Designing a nanobody against a PASTA domain-containing protein

How does one binder satisfy a helix and a strand at once? On our target, a PASTA domain-containing protein from Amycolatopsis mediterranei, the site puts acidic side chains, nonpolar patches and exposed backbone close together. Each calls for different chemistry, and every polar group we cover needs a replacement for the water it loses.

Here is the target: MTTVIVTAFAIGIFSRNLPPIGEQILRPMPNVVSRDAADAISELNRLGFTVSQLKQVPGPGKPGSVAVEDPSAGTMAVVGQPVTLSVFK

And here is the starting nanobody: EVQLVESGGGLVQPGGSLRLSCAASGVTSSDYQMGWFRQAPGKGREFVATHISLGGRSRTNYADSVKGRFTISRDNAGNSVYLQMNSLRAEDTAVYYCLFQDLVFGPNGQIIEYWGQGTQVTVSS

In silico complex, binder last:
């Protein structure tokens, strides 16, 4: 029996990197493609989502604007699941 | 490692005020998000307010239900975020959670979500 496993479950340390535990809520992903990344993150937050990954990609869009969002716009997503934004360089 | 410590919750009458604090340690980035979410019994987590600093620009955003009543602020020197809650209503009753994220662009771009332990706010007469 490892101390790490017991410590994590006994004192809840693992919860610092996870969203609060609660009822699962499904919401459609907003369309944030082409929006400024800060505005996109803010819009996702308003619906209860948080961004778990920020990538930079080359391409023709305005630097700092969202090229791709995952899950894609309109996808029914669980609040708290990973969300990735790819942002133009 | 970032650690978040929340405080300032409690019991207050409708129309009253509370100020929540979230002290962050281990924060080194100039690109970040800090803010507050809340969860009432039997409900999913709900956005309250965030402050984002990214690429030299900042944004502050509030849930429609709290605009004009709540104000988020940050102490730059102490790496603390605050939520001033005025004109409190029964529907504001919830556990309030502090959120922090370093908004790092990198080869993999991984962002770690740091959440506080939660602080209870109860608005009751």
């Amino acid at each position: 029996m490892t101390t790490v496993i017991v410590t994590a479950f006994a004192i809840g340390i693992f919860s610092r990197n996870l969203p609060p535990i609660g009822e699962q809520i499904l919401r459609p992903m907003p369309n944030v493609v082409s929006r400024d990344a800060a505005d996109a993150i803010s819009e996702l937050n308003r619906l209860g989502f948080t961004v778990s990954q920020l990538k930079q990609v080359p391409g023709p869009g305005k630097p700092g604007s969202v090229a791709v969002e995952d899950p894609s716009a309109g996808t029914m997503a669980v609040v708290g699941q990973p969300v990735t934004l790819s942002v133009f360089k | 490692e970032v650690q978040l410590v929340e405080s300032g919750g409690g019991l207050v009458q409708p129309g009253g005020s509370l100020r929540l604090s979230c002290a962050a340690s281990g924060v080194t980035s100039s690109d970040y998000q800090m803010g507050w979410f809340r969860q009432a019994p039997g409900k999913g987590r709900e956005f309250v307010a965030t402050h984002i600093s990214l690429g030299g620009r900042s944004r502050t955003n509030y849930a429609d239900s709290v605009k004009g009543r709540f104000t988020i602020s940050r102490d730059n020197a102490g790496n603390s975020v605050y939520l001033q809650m005025n004109s409190l209503r029964a529907e504001d009753t919830a556990v309030y959670y502090c959120l922090f994220q370093d908004l790092v662009f990198g080869p993999n771009g991984q962002i770690i979500e740091y959440w506080g332990q939660g602080t209870q706010v109860t608005v009751s007469s």

Every structure and binding outcome that follows comes from computation, and none has been measured. Numbering runs sequentially along each chain, without any antibody scheme.

In the starting model, the binder's CDR2 meets the target's helix around A38, while CDR3 follows the target from T50 to Q56. We compare each variant with the baseline, the best design so far, and carry its substitutions forward only if it does better.

1. The short version for Q101H/Y114S: likely far worse binding. In the baseline, binder Q101 hydrogen-bonds to the backbone of target V51, while Y114 has no lasting partner. The variant cannot be placed on the target with confidence. Histidine may be unable to reproduce glutamine's bonding geometry, though losing the tyrosine could also unsettle the loop.

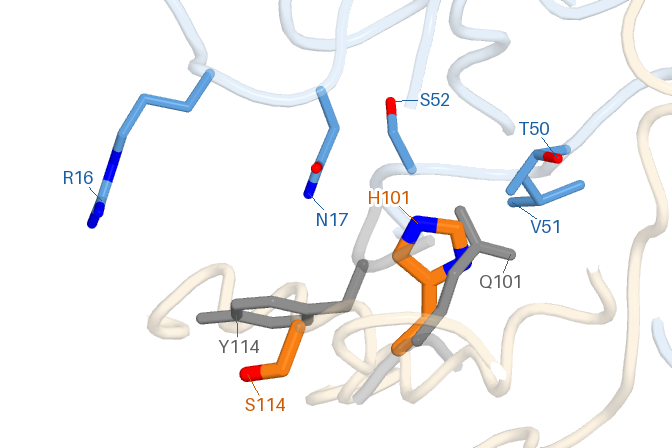
Q101H/Y114S is shown with old side chains in gray, new ones in orange, and target R16, N17, T50, V51 and S52 in blue. In every panel, a dashed line is a polar contact in that particular model; the description keeps to bonds found in a majority of the models.

2. For L103I/Y114R, the predicted verdict is an impaired binder. Binder L103 lies against both I41 and L54 of the target, linking helix and strand, whereas isoleucine reaches only L54. The new R114 just grazes target N17. Branching closer to the backbone may spoil the fit at 103, but we cannot separate the two substitutions.

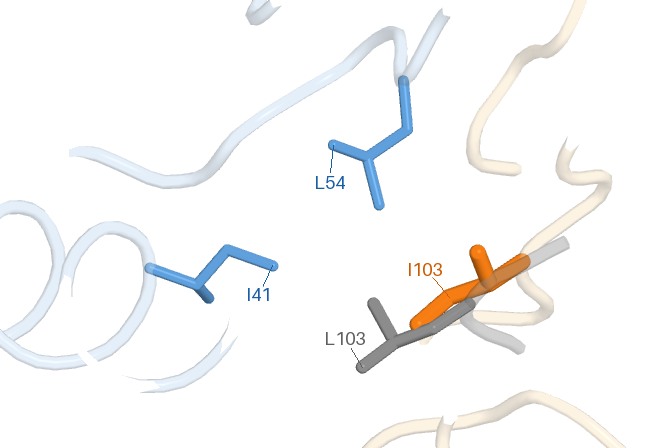
L103I appears with target I41 and L54.

3. The I52V/E113G variant is expected to bind less tightly than the baseline. Valine keeps isoleucine's contacts with target A38, I41 and S42, but glycine gives up the hydrogen bond to target T50, and the binder shifts. That suggests the cost lies at 113, through the missing bond or a looser backbone.

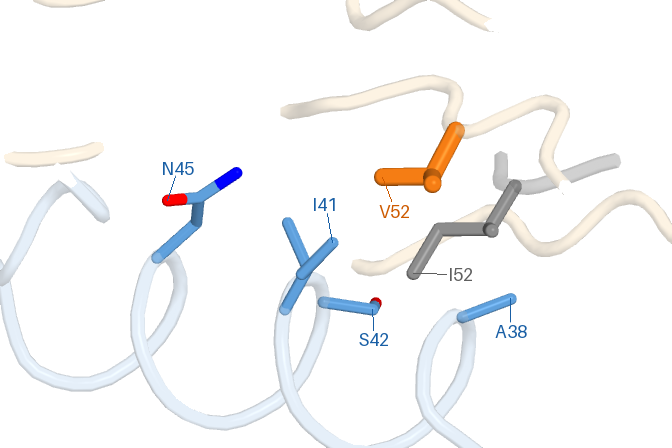
I52V is drawn beside target A38, I41, S42 and N45.

4. With R57P/G109T in place, the model suggests better binding, and this becomes our baseline. Proline removes a salt bridge to target D36. Threonine only brushes target S52 and Q53, where glycine made a backbone hydrogen bond with target L54. These losses do not explain the gain. Both substitutions restrict backbone freedom, which might help shape the loops.

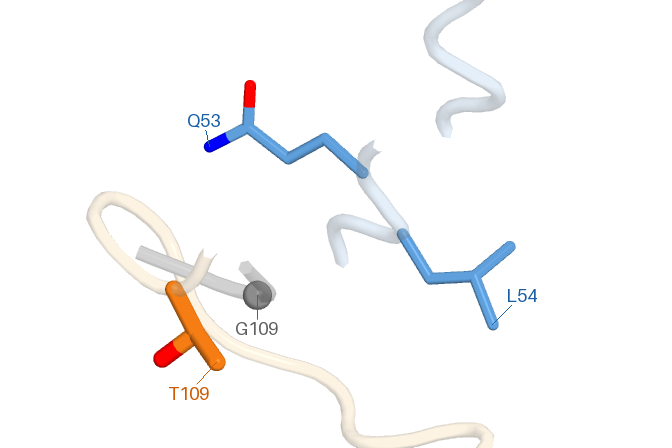
G109T is shown with target Q53 and L54.

5. In short, P107E/Q110R likely leaves binding unchanged. Glutamate keeps the backbone hydrogen bond to target Q53 and adds a salt bridge to target K55. Arginine rests on target F14, where glutamine only skimmed S52 and Q53. Perhaps the new charge pair merely repays the cost of displacing water. We keep the baseline.

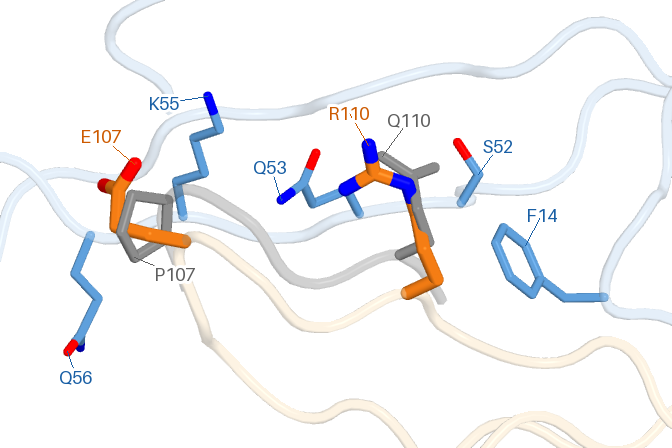
P107E/Q110R appears among target F14, S52, Q53, K55 and Q56.

6. Next is G106D/I112T, and the computed verdict is weaker binding. Position 106 retains its backbone bond with target L54, and neither residue at 112 steadily engages the target. Elsewhere some contacts form, while framework contacts with target P19 and P20 disappear. The local contacts offer no clear explanation.

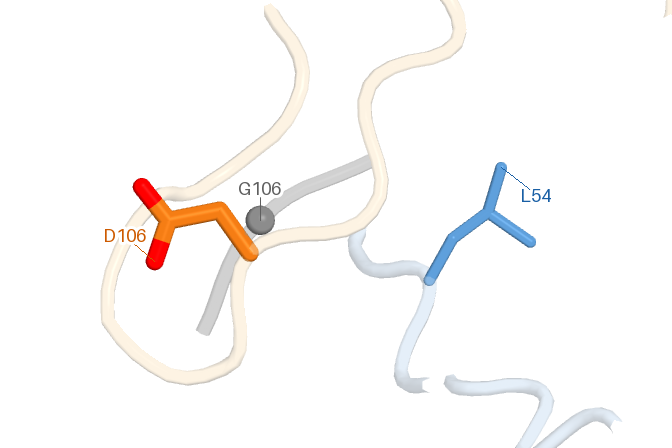
G106D is drawn with target L54.

7. The R59K/I111S variant is predicted to hold the target less tightly. Lysine preserves arginine's salt bridges to target D36 and D39. Serine preserves the backbone bond with target S52, but loses isoleucine's packing along S52, Q53 and L54. The likely lesson is that this strand pairing benefits from a substantial nonpolar side chain lying across it.

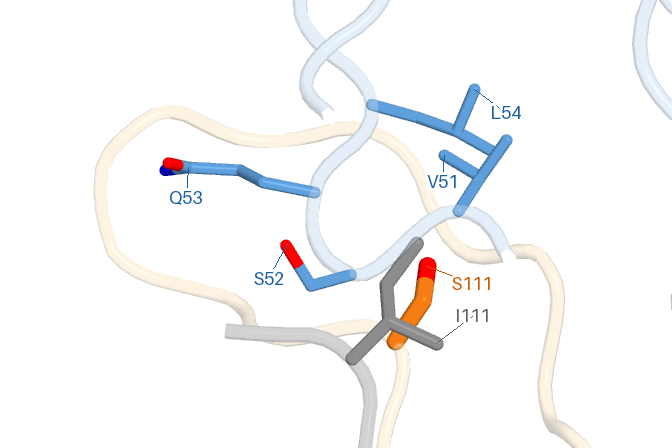
I111S is shown beside target V51, S52, Q53 and L54.

8. With I52V/L103N, modelled binding is far worse. Baseline I52 touches target A38 and I41, and L103 touches target I41 and L54, but the variant has no reliable bound arrangement. I suspect the asparagine, which brings a polar amide to a nonpolar patch, although this pair does not isolate it.

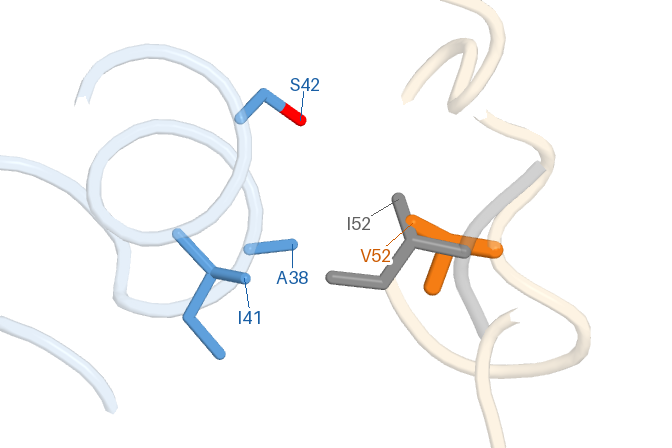
I52V is shown with target A38, I41 and S42, the variant laid onto the earlier design's pose.

9. The short answer for P107D/I112V is no expected change in binding. Aspartate maintains the backbone bond to target Q53, and valine, like isoleucine, finds no steady partner. A bond made through the backbone can survive a change of side chain, which may account for the tolerance. Neither substitution is kept.

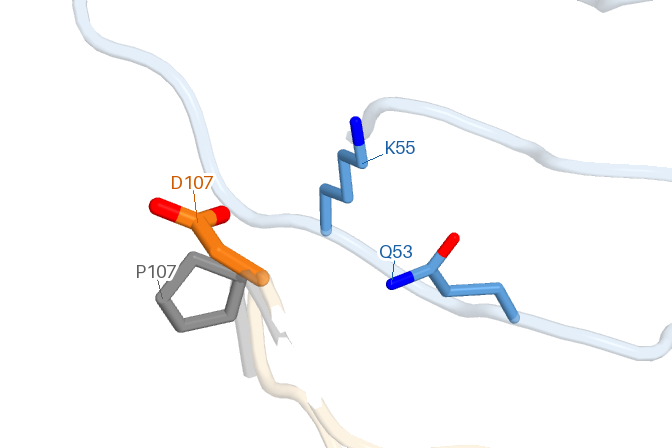
P107D appears with target Q53 and K55.

10. For I52V/P57R, the predicted verdict is an improved binder, and we carry both forward. The restored arginine regains its salt bridge to target D36, and valine touches target S42 as well as A38 and I41. The binder shifts, bringing its own T50 against target S42 and N45 while giving up framework bonds to target R46. Valine has already appeared in losing variants, and arginine was removed in a winning one, so their effects probably depend on the accompanying changes.

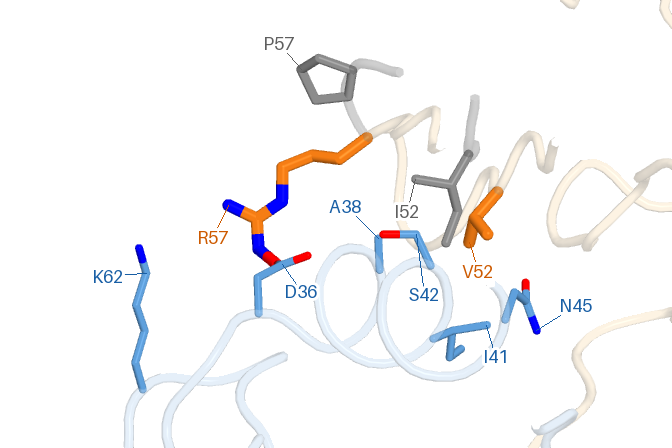
I52V/P57R is drawn with target D36, A38, I41, S42, N45 and K62.

11. The Q33T/F105Q variant is computed to bind about as tightly as the baseline, which stays. Threonine loosens the contact with target N45. Glutamine trades phenylalanine's spread across target L54, K55, Q56 and V87 for packing and a hydrogen bond at Q56 alone. That bond, together with new contacts to target P19, P20 and T50 as the binder moves, may compensate.

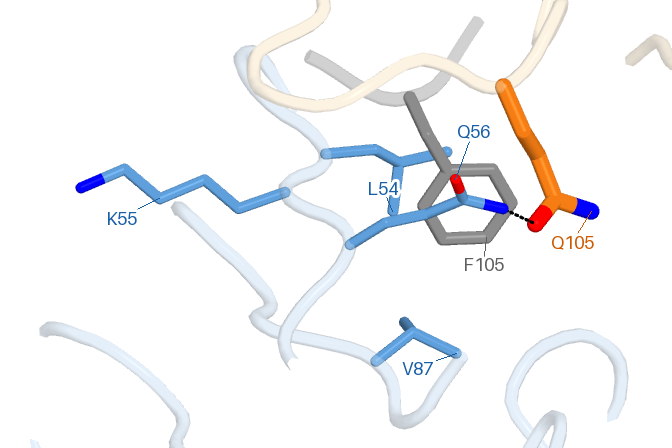
F105Q is shown with target L54, K55, Q56 and V87.

12. With V52S/F105G in place, we expect far poorer binding. Baseline V52 covers target A38, I41 and S42, while F105 covers the strand around target L54. The variant yields no trustworthy placement. Stripping nonpolar surface from both loops plausibly weakens two footholds together, and glycine offers no side chain to make a replacement bond.

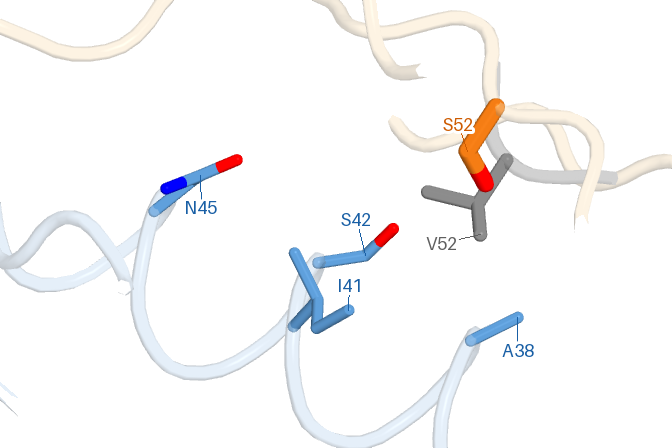
V52S appears beside target A38, I41, S42 and N45.

13. Briefly, F105W/P107R gives worse predicted binding. Tryptophan touches the same target residues as phenylalanine, and arginine keeps the backbone bond to target Q53. However, the binder shifts, and its T50 loses packing on target S42 and a hydrogen bond to N45. The larger ring could be responsible, as could a positive charge near target K55.

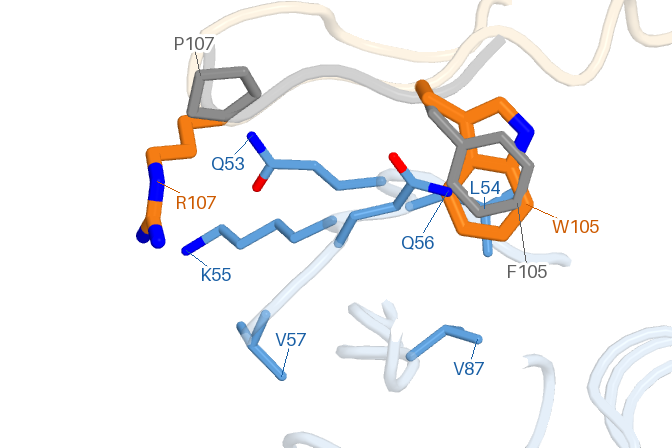
F105W/P107R is shown with target Q53 through V57 and V87, the old binder laid onto the new pose.

14. For Q33V/Q110R, the computed verdict is a better binder, and it becomes the baseline. Glutamine at 33 rested against target N45, whereas valine only skims I41 and N45. Position 110 grazes target S52 before and after. As the pose adjusts, binder E113 gains packing on target T50, and some packing on target S42 is lost. These contacts do not clearly explain the improvement, and neither substitution can claim it alone.

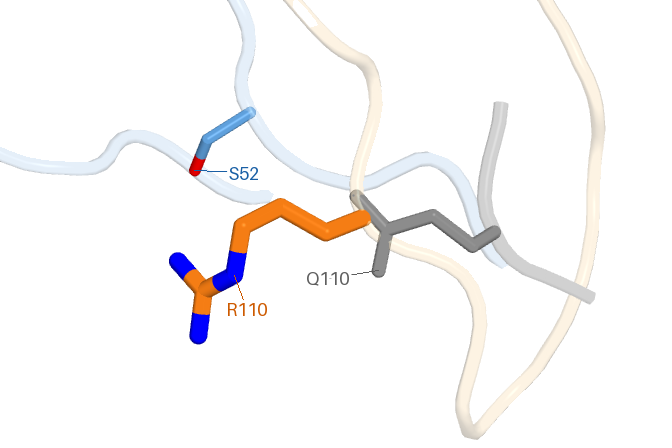
Q110R is drawn with target S52.

15. The L54S/L103M variant is predicted to bind far less tightly. The binder's L54 sat against target A37, and its L103 against target I41 and L54. Neither replacement holds a steady contact, and the shifted binder loses further contacts along the helix. Methionine is nonpolar too, so shape may matter at 103, but the serine could also drive the loss.

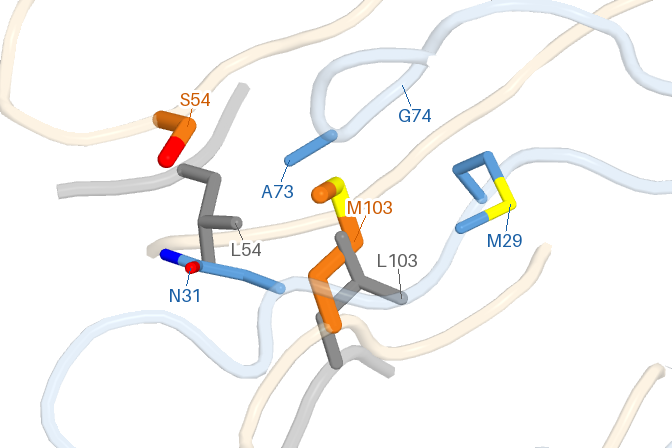
L54S/L103M is shown with target M29, N31, A73 and G74, the old binder laid onto the new pose.

16. With L103D/G106N, the model points to much weaker binding. Aspartate abandons leucine's contacts with target I41 and L54, and asparagine loses glycine's backbone bonds to target Q53 and L54. Burying a charge against nonpolar groups is costly, and replacing glycine may distort the loop, so either could contribute.

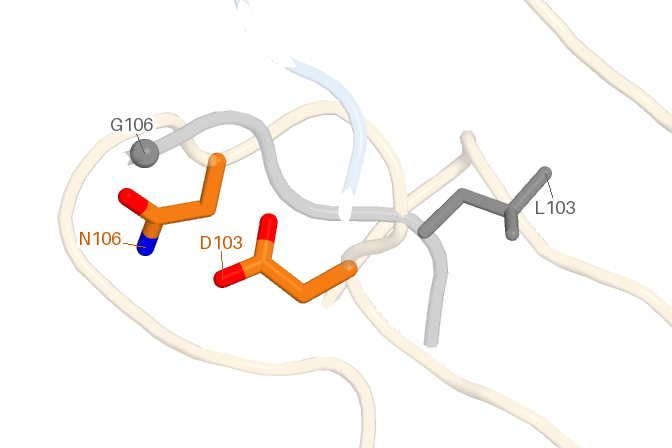
L103D/G106N is shown with the old binder laid onto the new pose and no target residue near enough to draw.

17. The short version for Q101I/E113L is far worse expected binding. Binder Q101 bonds to the backbone of target V51, and E113 bonds to and lies against target T50. Neither new side chain can form a hydrogen bond, and no convincing complex emerges. This stretch seems to need polar partners.

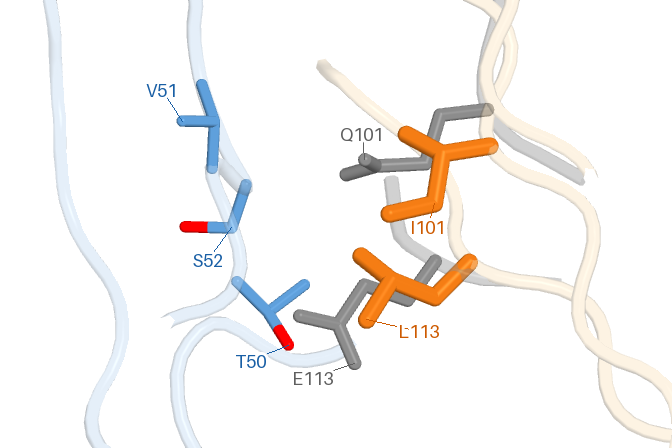
Q101I/E113L appears with target T50, V51 and S52.

18. For L99V/L103N, the predicted verdict is a severely impaired binder. Baseline L99 only brushes target T50, while L103 spans target I41 and L54. The variant finds no dependable pose. Seeing this with L103N in two different pairings strengthens the suspicion that losing this leucine is the cause.

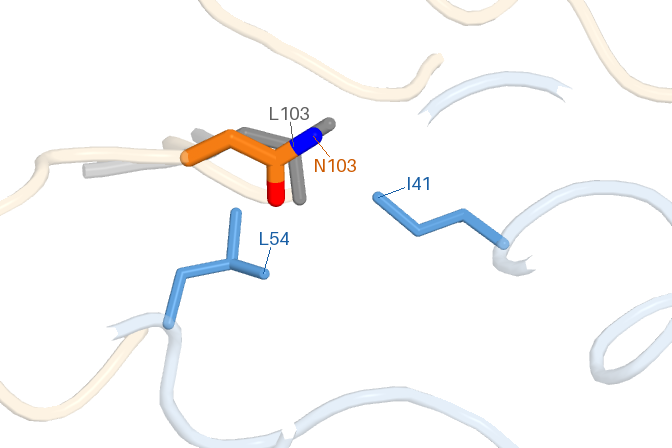
L103N is drawn beside target I41 and L54.

The best design overall is variant 14, which carries Q33V/I52V/G109T/Q110R, with position 57 back at its original arginine. It is predicted to bind far better than the start, with a confidently modelled interface.

Here is its sequence: EVQLVESGGGLVQPGGSLRLSCAASGVTSSDYVMGWFRQAPGKGREFVATHVSLGGRSRTNYADSVKGRFTISRDNAGNSVYLQMNSLRAEDTAVYYCLFQDLVFGPNTRIIEYWGQGTQVTVSS

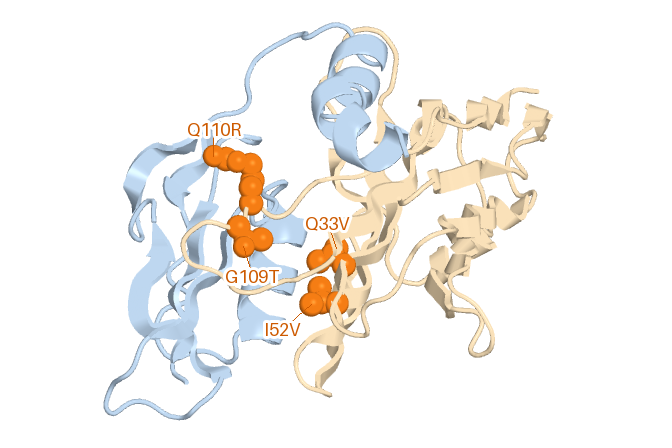
The whole final complex shows the target in pale blue and the binder in pale orange, with side chains that differ from the start as orange spheres.

So what does this target want? Since the substitutions come in pairs, our answer is an inference. At the helix, the predictions favor a compact nonpolar residue at binder position 52 and positive side chains at 57 and 59, near target D36 and D39, though the charge at 57 is not indispensable. Between helix and strand, they favor leucine at binder 103, touching target I41 and L54. Every variant that replaces it fares worse.

Along CDR3, they favor the polar Q101 and E113 for hydrogen bonds to target V51 and T50, glycine at 106 for backbone pairing, and isoleucine at 111 to cover the strand. Phenylalanine suits binder 105, although glutamine is tolerated in one pairing. For predicted binding, avoid polar or charged residues at 103, avoid removing the hydrogen-bonding groups at 101 and 113, and avoid cutting the nonpolar contacts down to serine or glycine. Nor should we assume that a larger ring or an extra salt bridge will help.